The starting design was an antibody Fv set against the helices and adjoining loops of a BON domain-containing protein from Burkholderiaceae. Every structure and outcome described here was computed, not measured.

Target sequence: MAGAHAQMAGSDAEPTTAVSGTADKKALKAANRKFQKTVMRSLSQTRGLDASNILVVARGAVVTLAGSVPKAEQVELAVSTARAVSGVSEVRNDLTIRPEGL

Starting design: VH: QVQLQQSGPRLVRPSQTLSLTCAISGDSVTRIGAEWSWIRQSPSRGLEWLGRTRYHSRWQNDYAVSVKSRITVNPDTSRNQFTLQLNSVTPEDTALYYCARLLKPTSSSNTNAQYYWGQGTLVTVSS VL: QSALTQPASVSGSPGQSITISCTGTSSNIGFGFPVNWYQQHPDKAPKVLLYEGSKRASGVSSRFSGSKSGNTASLTISGLQAEDQADYHCSSSTIGGTTVFGGGTKLTVL

In silico complex, binder last:
């Protein structure tokens, strides 16, 4: 459960609006939370993946997976599952392995 | 090389179920990274995405909000095809229906996204 | 009602450049999802021109280019040719995991 820093560094990739105000920032935060739920739903539906300790962080179409999975093969499965979600352009892997019962 | 061949009825009565089939050649319906979609087109609405199925450890489906209560997209691995079922149709469901594959890589090495479209099936809903 | 807004028609003369816009919201294009562009000639299925915002599909001329700013994606066709006369559509993913299309733009080459 290394998910100590689920927060991404400030996004330097691409501004999504040039004229953002406070209302635009609030809408983008809400959109990020909604998309995180969409990605988490896909992870939770994936057979062979224990998503209960995975944290999804979205900054637009770039998704970071943090937290832990109990087995090494689940890291690749989690990354490929998130990458397969419609609209995801990049998946950043910050997962660690934490065997169950330890 | 990838071809999508559509089949199904061209006339459906209101309140009935519209069923269409998309047969796949040159690819597998279980291909990782592929999204198998139904899209329809009408003069009043243009292109309208209806839903998709995709295989990633299990079948996962997404549906447009406008049809979510009436639509099912089903894969059939034994026949290498996928189907559209749209229940309780009305004349507003009259459209040209397409199936399509979007290939999205599930790993870093395959970066081509490709959309292949079926030939289209004009479905009229009327009494 | 299309979820993405495109002009209904655009026209240009051979050799000119034109731009077709596709405007969405913070739930689709404005969120940062890449936009696909499709060309459709009469009585044919659409074919992809650009995917992932600006990548050209196999066999698509470099005269076709894409860009995006805020909620709006743009398709630019330079050096217009008669065969470019067609309908043009855009699409984007949504934060809910669905896909949305624009209403389409009829390009006339005069």
């Amino acid at each position: 459960m290394a998910g100590a820093h689920a927060q991404m560094a400030g996004s330097d990739a691409e501004p999504t609006t040039a004229v953002s105000g406070t209302a635009d920032k609030k809408a983008l935060k809400a959109a990020n939370r909604k998309f995180q739920k969409t990605v988490m739903r896909s992870l939770s539906q994936t057979r062979g993946l224990d998503a209960s300790n995975i944290l999804v962080v979205a900054r637009g179409a770039v998704v970071t997976l943090a937290g832990s999975v109990p087995k090494a093969e689940q890291v690749e499965l989690a990354v490929s599952t998130a990458r397969a979600v419609s609209g995801v352009s990049e998946v950043r892997n910050d997962l660690t392995i934490r065997p169950e019962g330890l | 090389q990838v071809q999508l061949q559509q089949s199904g009825p061209r006339l459906v009565r209101p309140s009935q179920t519209l069923s269409l089939t998309c047969a796949i050649s040159g690819d597998s319906v279980t291909r990782i990274g592929a999204e198998w979609s139904w899209i329809r087109q009408s003069p009043s609405r243009g292109l309208e995405w209806l839903g998709r199925t995709r295989y990633h450890s299990r079948w996962q489906n997404d549906y447009a909000v406008s049809v979510k209560s009436r639509i099912t997209v089903n894969p059939d691995t034994s026949r290498n095809q996928f189907t559209l079922q749209l229940n309780s149709v009305t004349p507003e469901d009259t459209a040209l229906y397409y199936c399509a594959r979007l290939l999205k890589p599930t790993s870093s090495s395959n970066t081509n996204a490709q959309y292949y479209w079926g030939q289209g099936t004009l479905v009229t809903v009327s009494s | 009602q299309s979820a993405l807004t495109q002009p209904a028609s655009v026209s240009g003369s051979p050799g000119q450049s034109i731009t077709i816009s596709c405007t969405g919201t913070s739930s689709n294009i404005g969120f940062g999802f890449p936009v696909n562009w499709y060309q459709q000639h009469p009585d044919k299925a659409p074919k992809v021109l650009l995917y992932e915002g600006s990548k050209r599909a196999s066999g698509v001329s470099s005269r076709f280019s894409g860009s995006k700013s805020g909620n709006t994606a743009s398709l630019t066709i330079s050096g217009l040719q008669a065969e470019d006369q067609a309908d043009y559509h855009c699409s984007s993913s949504t934060i809910g995991g669905t896909t949305v299309f624009g209403g389409g733009t009829k390009l006339t080459v005069l």

Numbering runs sequentially along each chain rather than by an antibody scheme, and binder residues are labelled heavy or light. Light Phe31, Phe33 and Ile95 gathered around target Phe35, while light Ser93 hydrogen-bonded to the target's Ser86–Gly87 loop. In CDR-H2, heavy Arg54, His56 and Gln60 made hydrogen bonds across target Ser42, Thr46, Ser80 and Thr81. From CDR-H3, heavy Lys104 reached the target backbone at Arg83, Val85 and Val88.

## Step 1: light S93V

Light S93V, in CDR-L3, weakened predicted binding. Serine had hydrogen-bonded to target Ser86 and the backbone of Gly87, whereas valine merely rested against them. A new bond from heavy Glu35 to target Ser86 apparently did not make up for the missing hydroxyl.

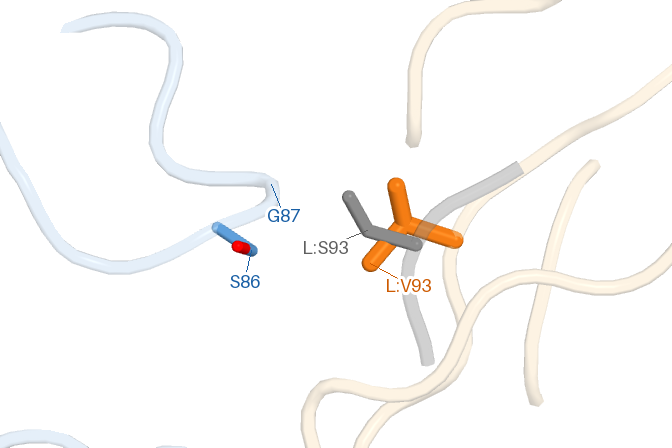
Light S93V beside target Ser86 and Gly87, with the old side chain gray, the new one orange and target residues blue. Dashes in these pictures mark polar contacts in a single prediction; the description keeps to bonds found in a majority of the models.

## Step 2: heavy P105Q

With heavy P105Q, predicted affinity was essentially unchanged. Proline and glutamine alike only grazed target Arg83 from this CDR-H3 position, and proline was retained.

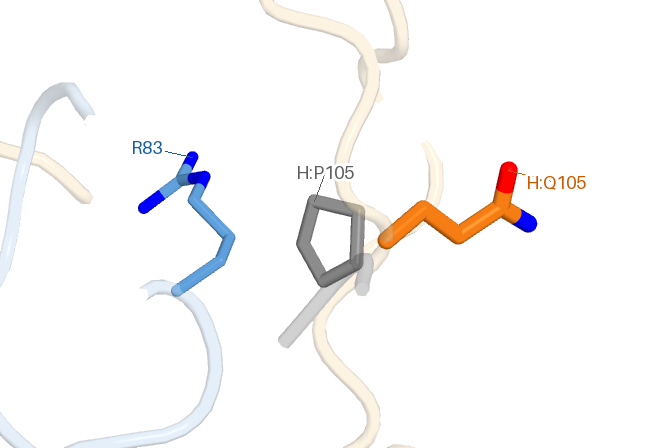
Heavy P105Q near target Arg83.

## Step 3: light S93T

Light S93T underperformed the working design in silico by a wide margin. Despite its hydroxyl, threonine lay against target Ser86 and Gly87 without serine's hydrogen bonds. Heavy Glu35 again bonded to target Ser86, and light Pro34 met target Gly87. Threonine and valine both branch at the beta carbon, which may be a poor fit here, though the contacts did not explain threonine's larger penalty.

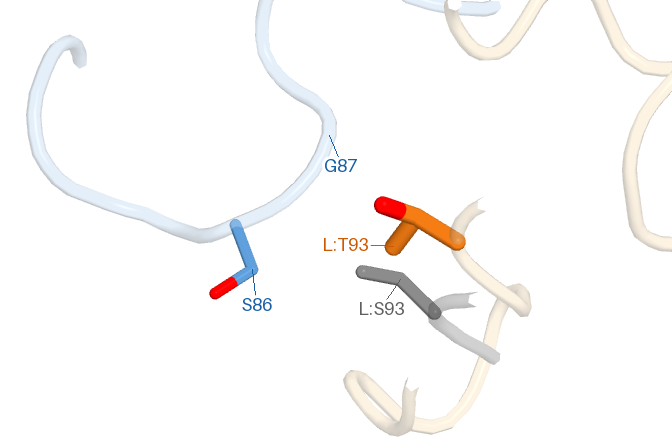
Light S93T with target Ser86 and Gly87.

## Step 4: heavy S57T

Heavy S57T, in CDR-H2, left predicted binding about the same. Serine had leaned on target Arg47; threonine touched target Thr46 and hydrogen-bonded to the Arg47 backbone. Heavy Arg58 also gained a bond to the backbone of target Gln45. These additions brought no evident benefit, and the mutation was set aside.

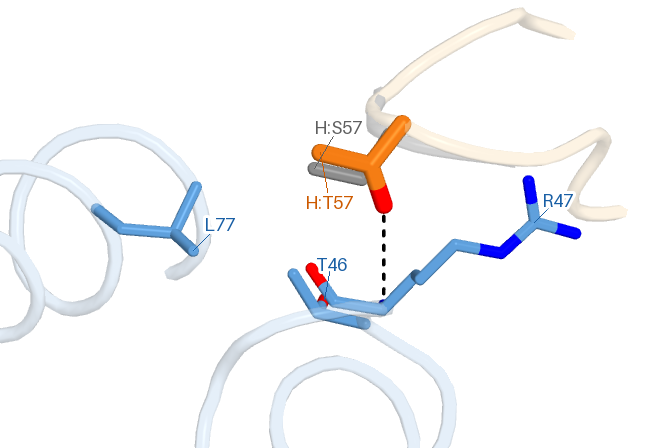
Heavy S57T among target Thr46, Arg47 and Leu77.

## Step 5: heavy Q60H

Heavy Q60H matched the working design in silico. Glutamine's hydrogen bonds to target Ser42 and Thr46 gave way to glancing contact with those residues and Gln45, suggesting that the bonds were dispensable with histidine present. Glutamine stayed.

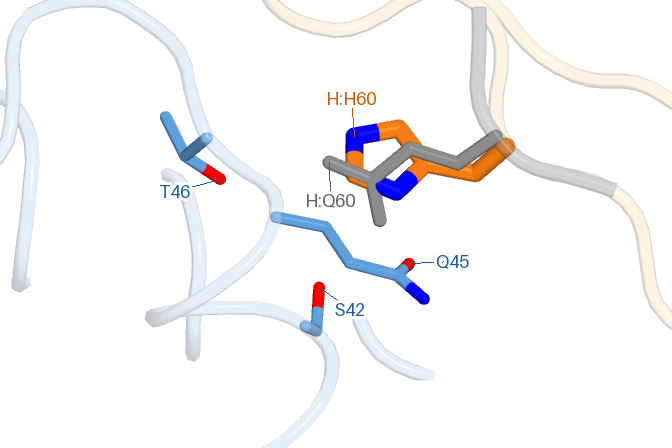
Heavy Q60H facing target Ser42, Gln45 and Thr46.

## Step 6: light F31Y

Predicted affinity was higher with light F31Y, in CDR-L1. Tyrosine preserved the ring's contacts with target Ala31, Asn32, Phe35 and Gly60 and extended them to Leu28. It also hydrogen-bonded to target Asn32 and the Gly60 backbone. The gain probably came from placing a hydroxyl near polar partners without sacrificing aromatic packing. This variant became the working design.

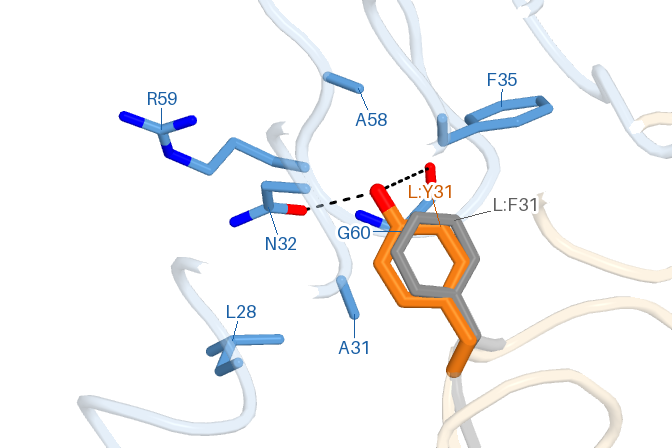
Light F31Y with target Leu28, Ala31, Asn32, Phe35 and Gly60.

## Step 7: light G97Y

Light G97Y made predicted binding far weaker. The CDR-L3 glycine had just brushed target Thr38 and Ser86. The variant could not be placed reliably on the target, so its contacts were unknown, although crowding by the large ring was a plausible cause.

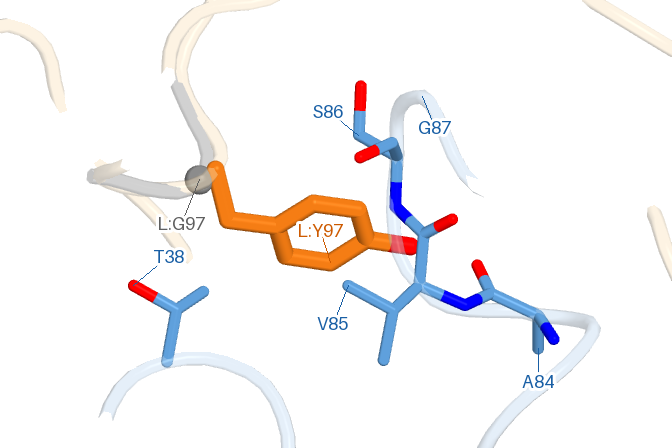
Light G97Y laid onto the earlier design's pose, with target Thr38 and Ala84 through Gly87.

## Step 8: light T94M

Light T94M, also in CDR-L3, lowered predicted affinity. Threonine had made faint contact with target Phe35, and methionine found no consistent partner. So small a change in contacts did not readily explain the result.

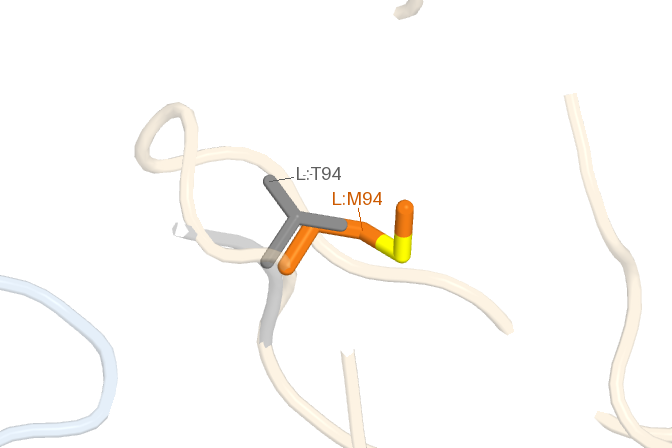
Light T94M, with no target residue close enough to draw.

## Step 9: heavy R58P

Heavy R58P outperformed the working design in silico. Arginine had lain against target Gln45, while proline settled on target Arg47.

Neighboring CDR-H2 contacts shifted too. Heavy Ser57 now bonded to the backbone of target Arg47 through its own backbone instead of its side chain. Heavy Arg54 met target Ala84, and heavy Gln60 gained a bond to the backbone of target Ser42. Heavy His56, however, lost its bonds to target Ser80 and the Thr81 backbone. Proline restricts backbone rotation and may have favored a better-fitting loop shape. The mutation was carried forward alongside light F31Y.

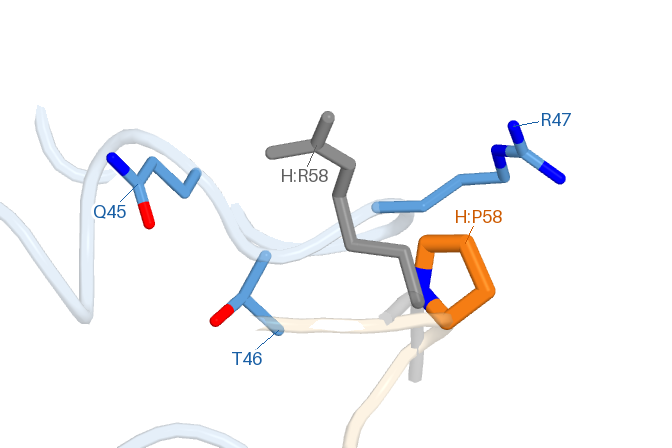
Heavy R58P beside target Gln45, Thr46 and Arg47.

## Step 10: light F33H

Predicted affinity fell sharply with light F33H, in CDR-L1. Phenylalanine had touched target Phe35, Ala61 and Gly87; histidine lost Ala61. The backbone of heavy Pro105 gained a bond to target Arg83, and light Pro34 met target Gly87, but the smaller, more polar ring seemed ill suited to this nonpolar patch.

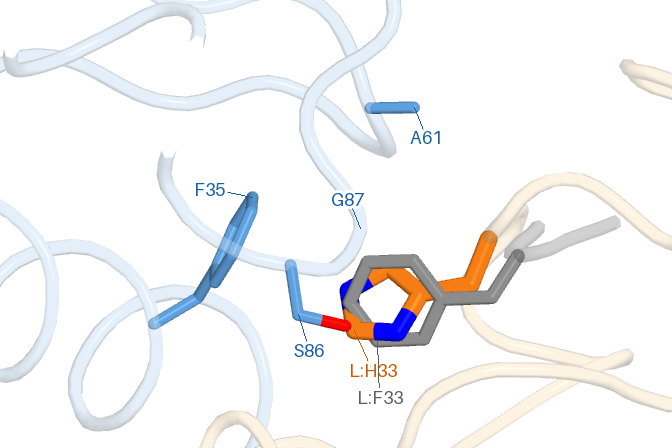
Light F33H with target Phe35, Ala61, Ser86 and Gly87.

## Step 11: light F33Y

Light F33Y gave much weaker predicted binding. Tyrosine kept the contacts with target Phe35, Ala61 and Gly87 but made no hydrogen bond to the target, and heavy Pro58 lost contact with target Arg47. Unlike at light position 31, the added hydroxyl may have been buried without a partner.

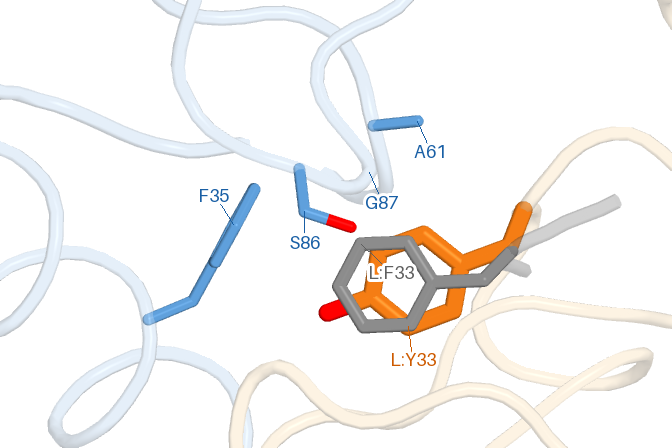
Light F33Y against target Phe35, Ala61, Ser86 and Gly87.

## Step 12: heavy Q60G

Heavy Q60G underperformed in silico. Glutamine had rested on target Ser42 and hydrogen-bonded to both Ser42 and Thr46. Glycine held no lasting contact, though heavy His56 regained its bond to the backbone of target Thr81. Since histidine had been tolerated, albeit in an earlier design, lost bulk or added flexibility was a likelier cause than lost hydrogen bonds alone.

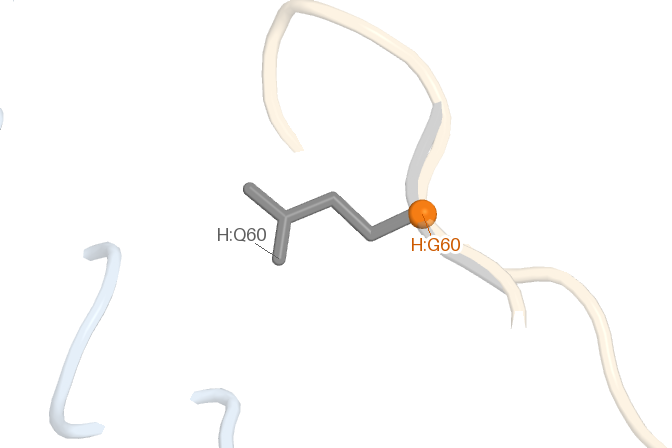
Heavy Q60G, with the old binder laid onto the new pose and no target residue close enough to draw.

## Step 13: heavy S57F

Predicted affinity held steady with heavy S57F. The bond between backbones at target Arg47 survived, and the ring reached target Leu77. Heavy Arg54 bonded to target Ser42 and heavy His56 to the backbone of target Thr81, while heavy Pro58 left target Arg47. Gains and losses may have cancelled, and serine was kept.

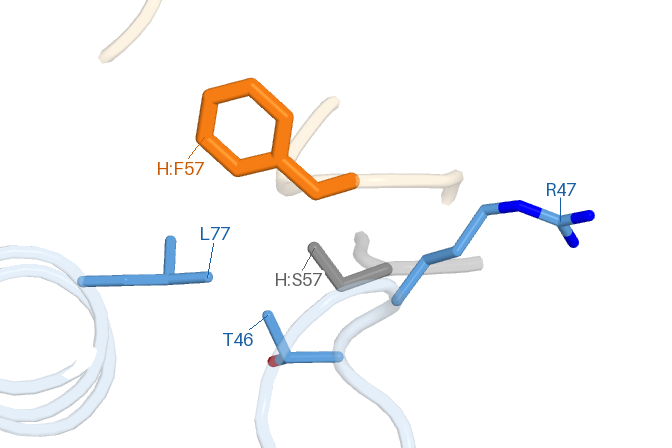
Heavy S57F near target Thr46, Arg47 and Leu77.

## Step 14: light G96W

Light G96W, in CDR-L3, made little difference to predicted binding. Glycine's backbone bond to target Arg41 was exchanged for tryptophan packing against target Lys34. Heavy His56 regained its backbone partner at target Thr81, and heavy Arg54 parted from target Ala84. The trade appeared even and was not adopted.

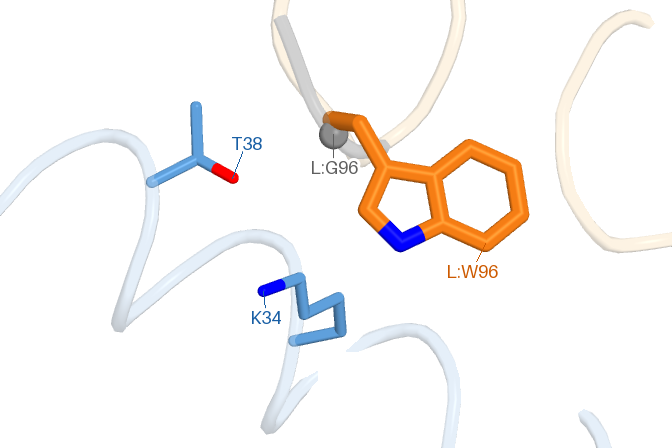
Light G96W beside target Lys34 and Thr38.

## Step 15: light G97K

With light G97K, predicted affinity was far lower. Where glycine had skimmed target Thr38 and Ser86, lysine pressed on target Thr38 and Val85 and hydrogen-bonded to Ser42. Heavy Gln60 lost its own bonds to that serine, and heavy Pro58 lost contact with target Arg47. Together with the tyrosine result, this suggested little room for a large side chain.

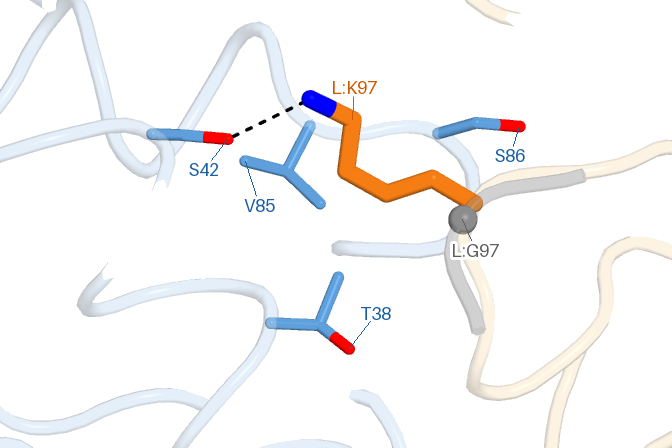
Light G97K among target Thr38, Ser42, Val85 and Ser86.

## The final design

The best design combined light F31Y and heavy R58P. It outperformed the starting design in silico, and its interface was predicted with confidence.

Final design: VH: QVQLQQSGPRLVRPSQTLSLTCAISGDSVTRIGAEWSWIRQSPSRGLEWLGRTRYHSPWQNDYAVSVKSRITVNPDTSRNQFTLQLNSVTPEDTALYYCARLLKPTSSSNTNAQYYWGQGTLVTVSS VL: QSALTQPASVSGSPGQSITISCTGTSSNIGYGFPVNWYQQHPDKAPKVLLYEGSKRASGVSSRFSGSKSGNTASLTISGLQAEDQADYHCSSSTIGGTTVFGGGTKLTVL

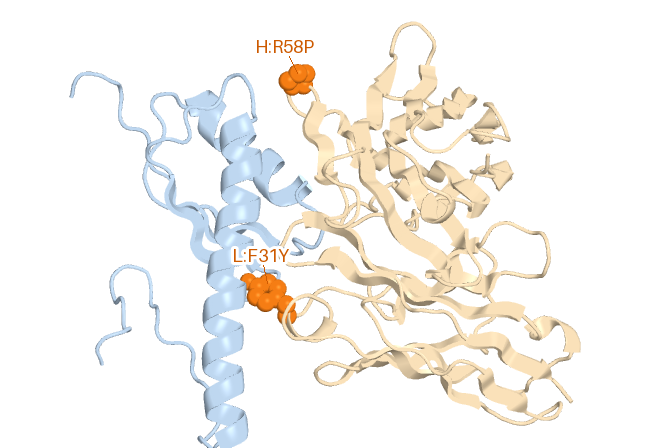
The whole final complex, with the target pale blue, the binder pale orange and the side chains from light F31Y and heavy R58P as orange spheres.

Around target Phe35, the predictions favored a hydrophobic cluster of light Tyr31, Phe33 and Ile95. A ring hydroxyl suited light position 31, where it had polar partners, whereas light position 33 called for phenylalanine over histidine or tyrosine. At the target's Ser86–Gly87 loop, they favored the small, hydrogen-bonding light Ser93 over beta-branched residues, and light Gly97 over large side chains. Methionine was disfavored at light position 94.

Along target Ser42 to Arg47, the predictions favored proline at heavy position 58 and glutamine or histidine, rather than glycine, at heavy position 60. Heavy Arg52, Arg54, His56 and Lys104 engaged the target between Ser80 and Ser86, although they, like light Ile95, were never varied. Heavy positions 57 and 105 and light position 96 tolerated the mutations tried without any gain in predicted affinity.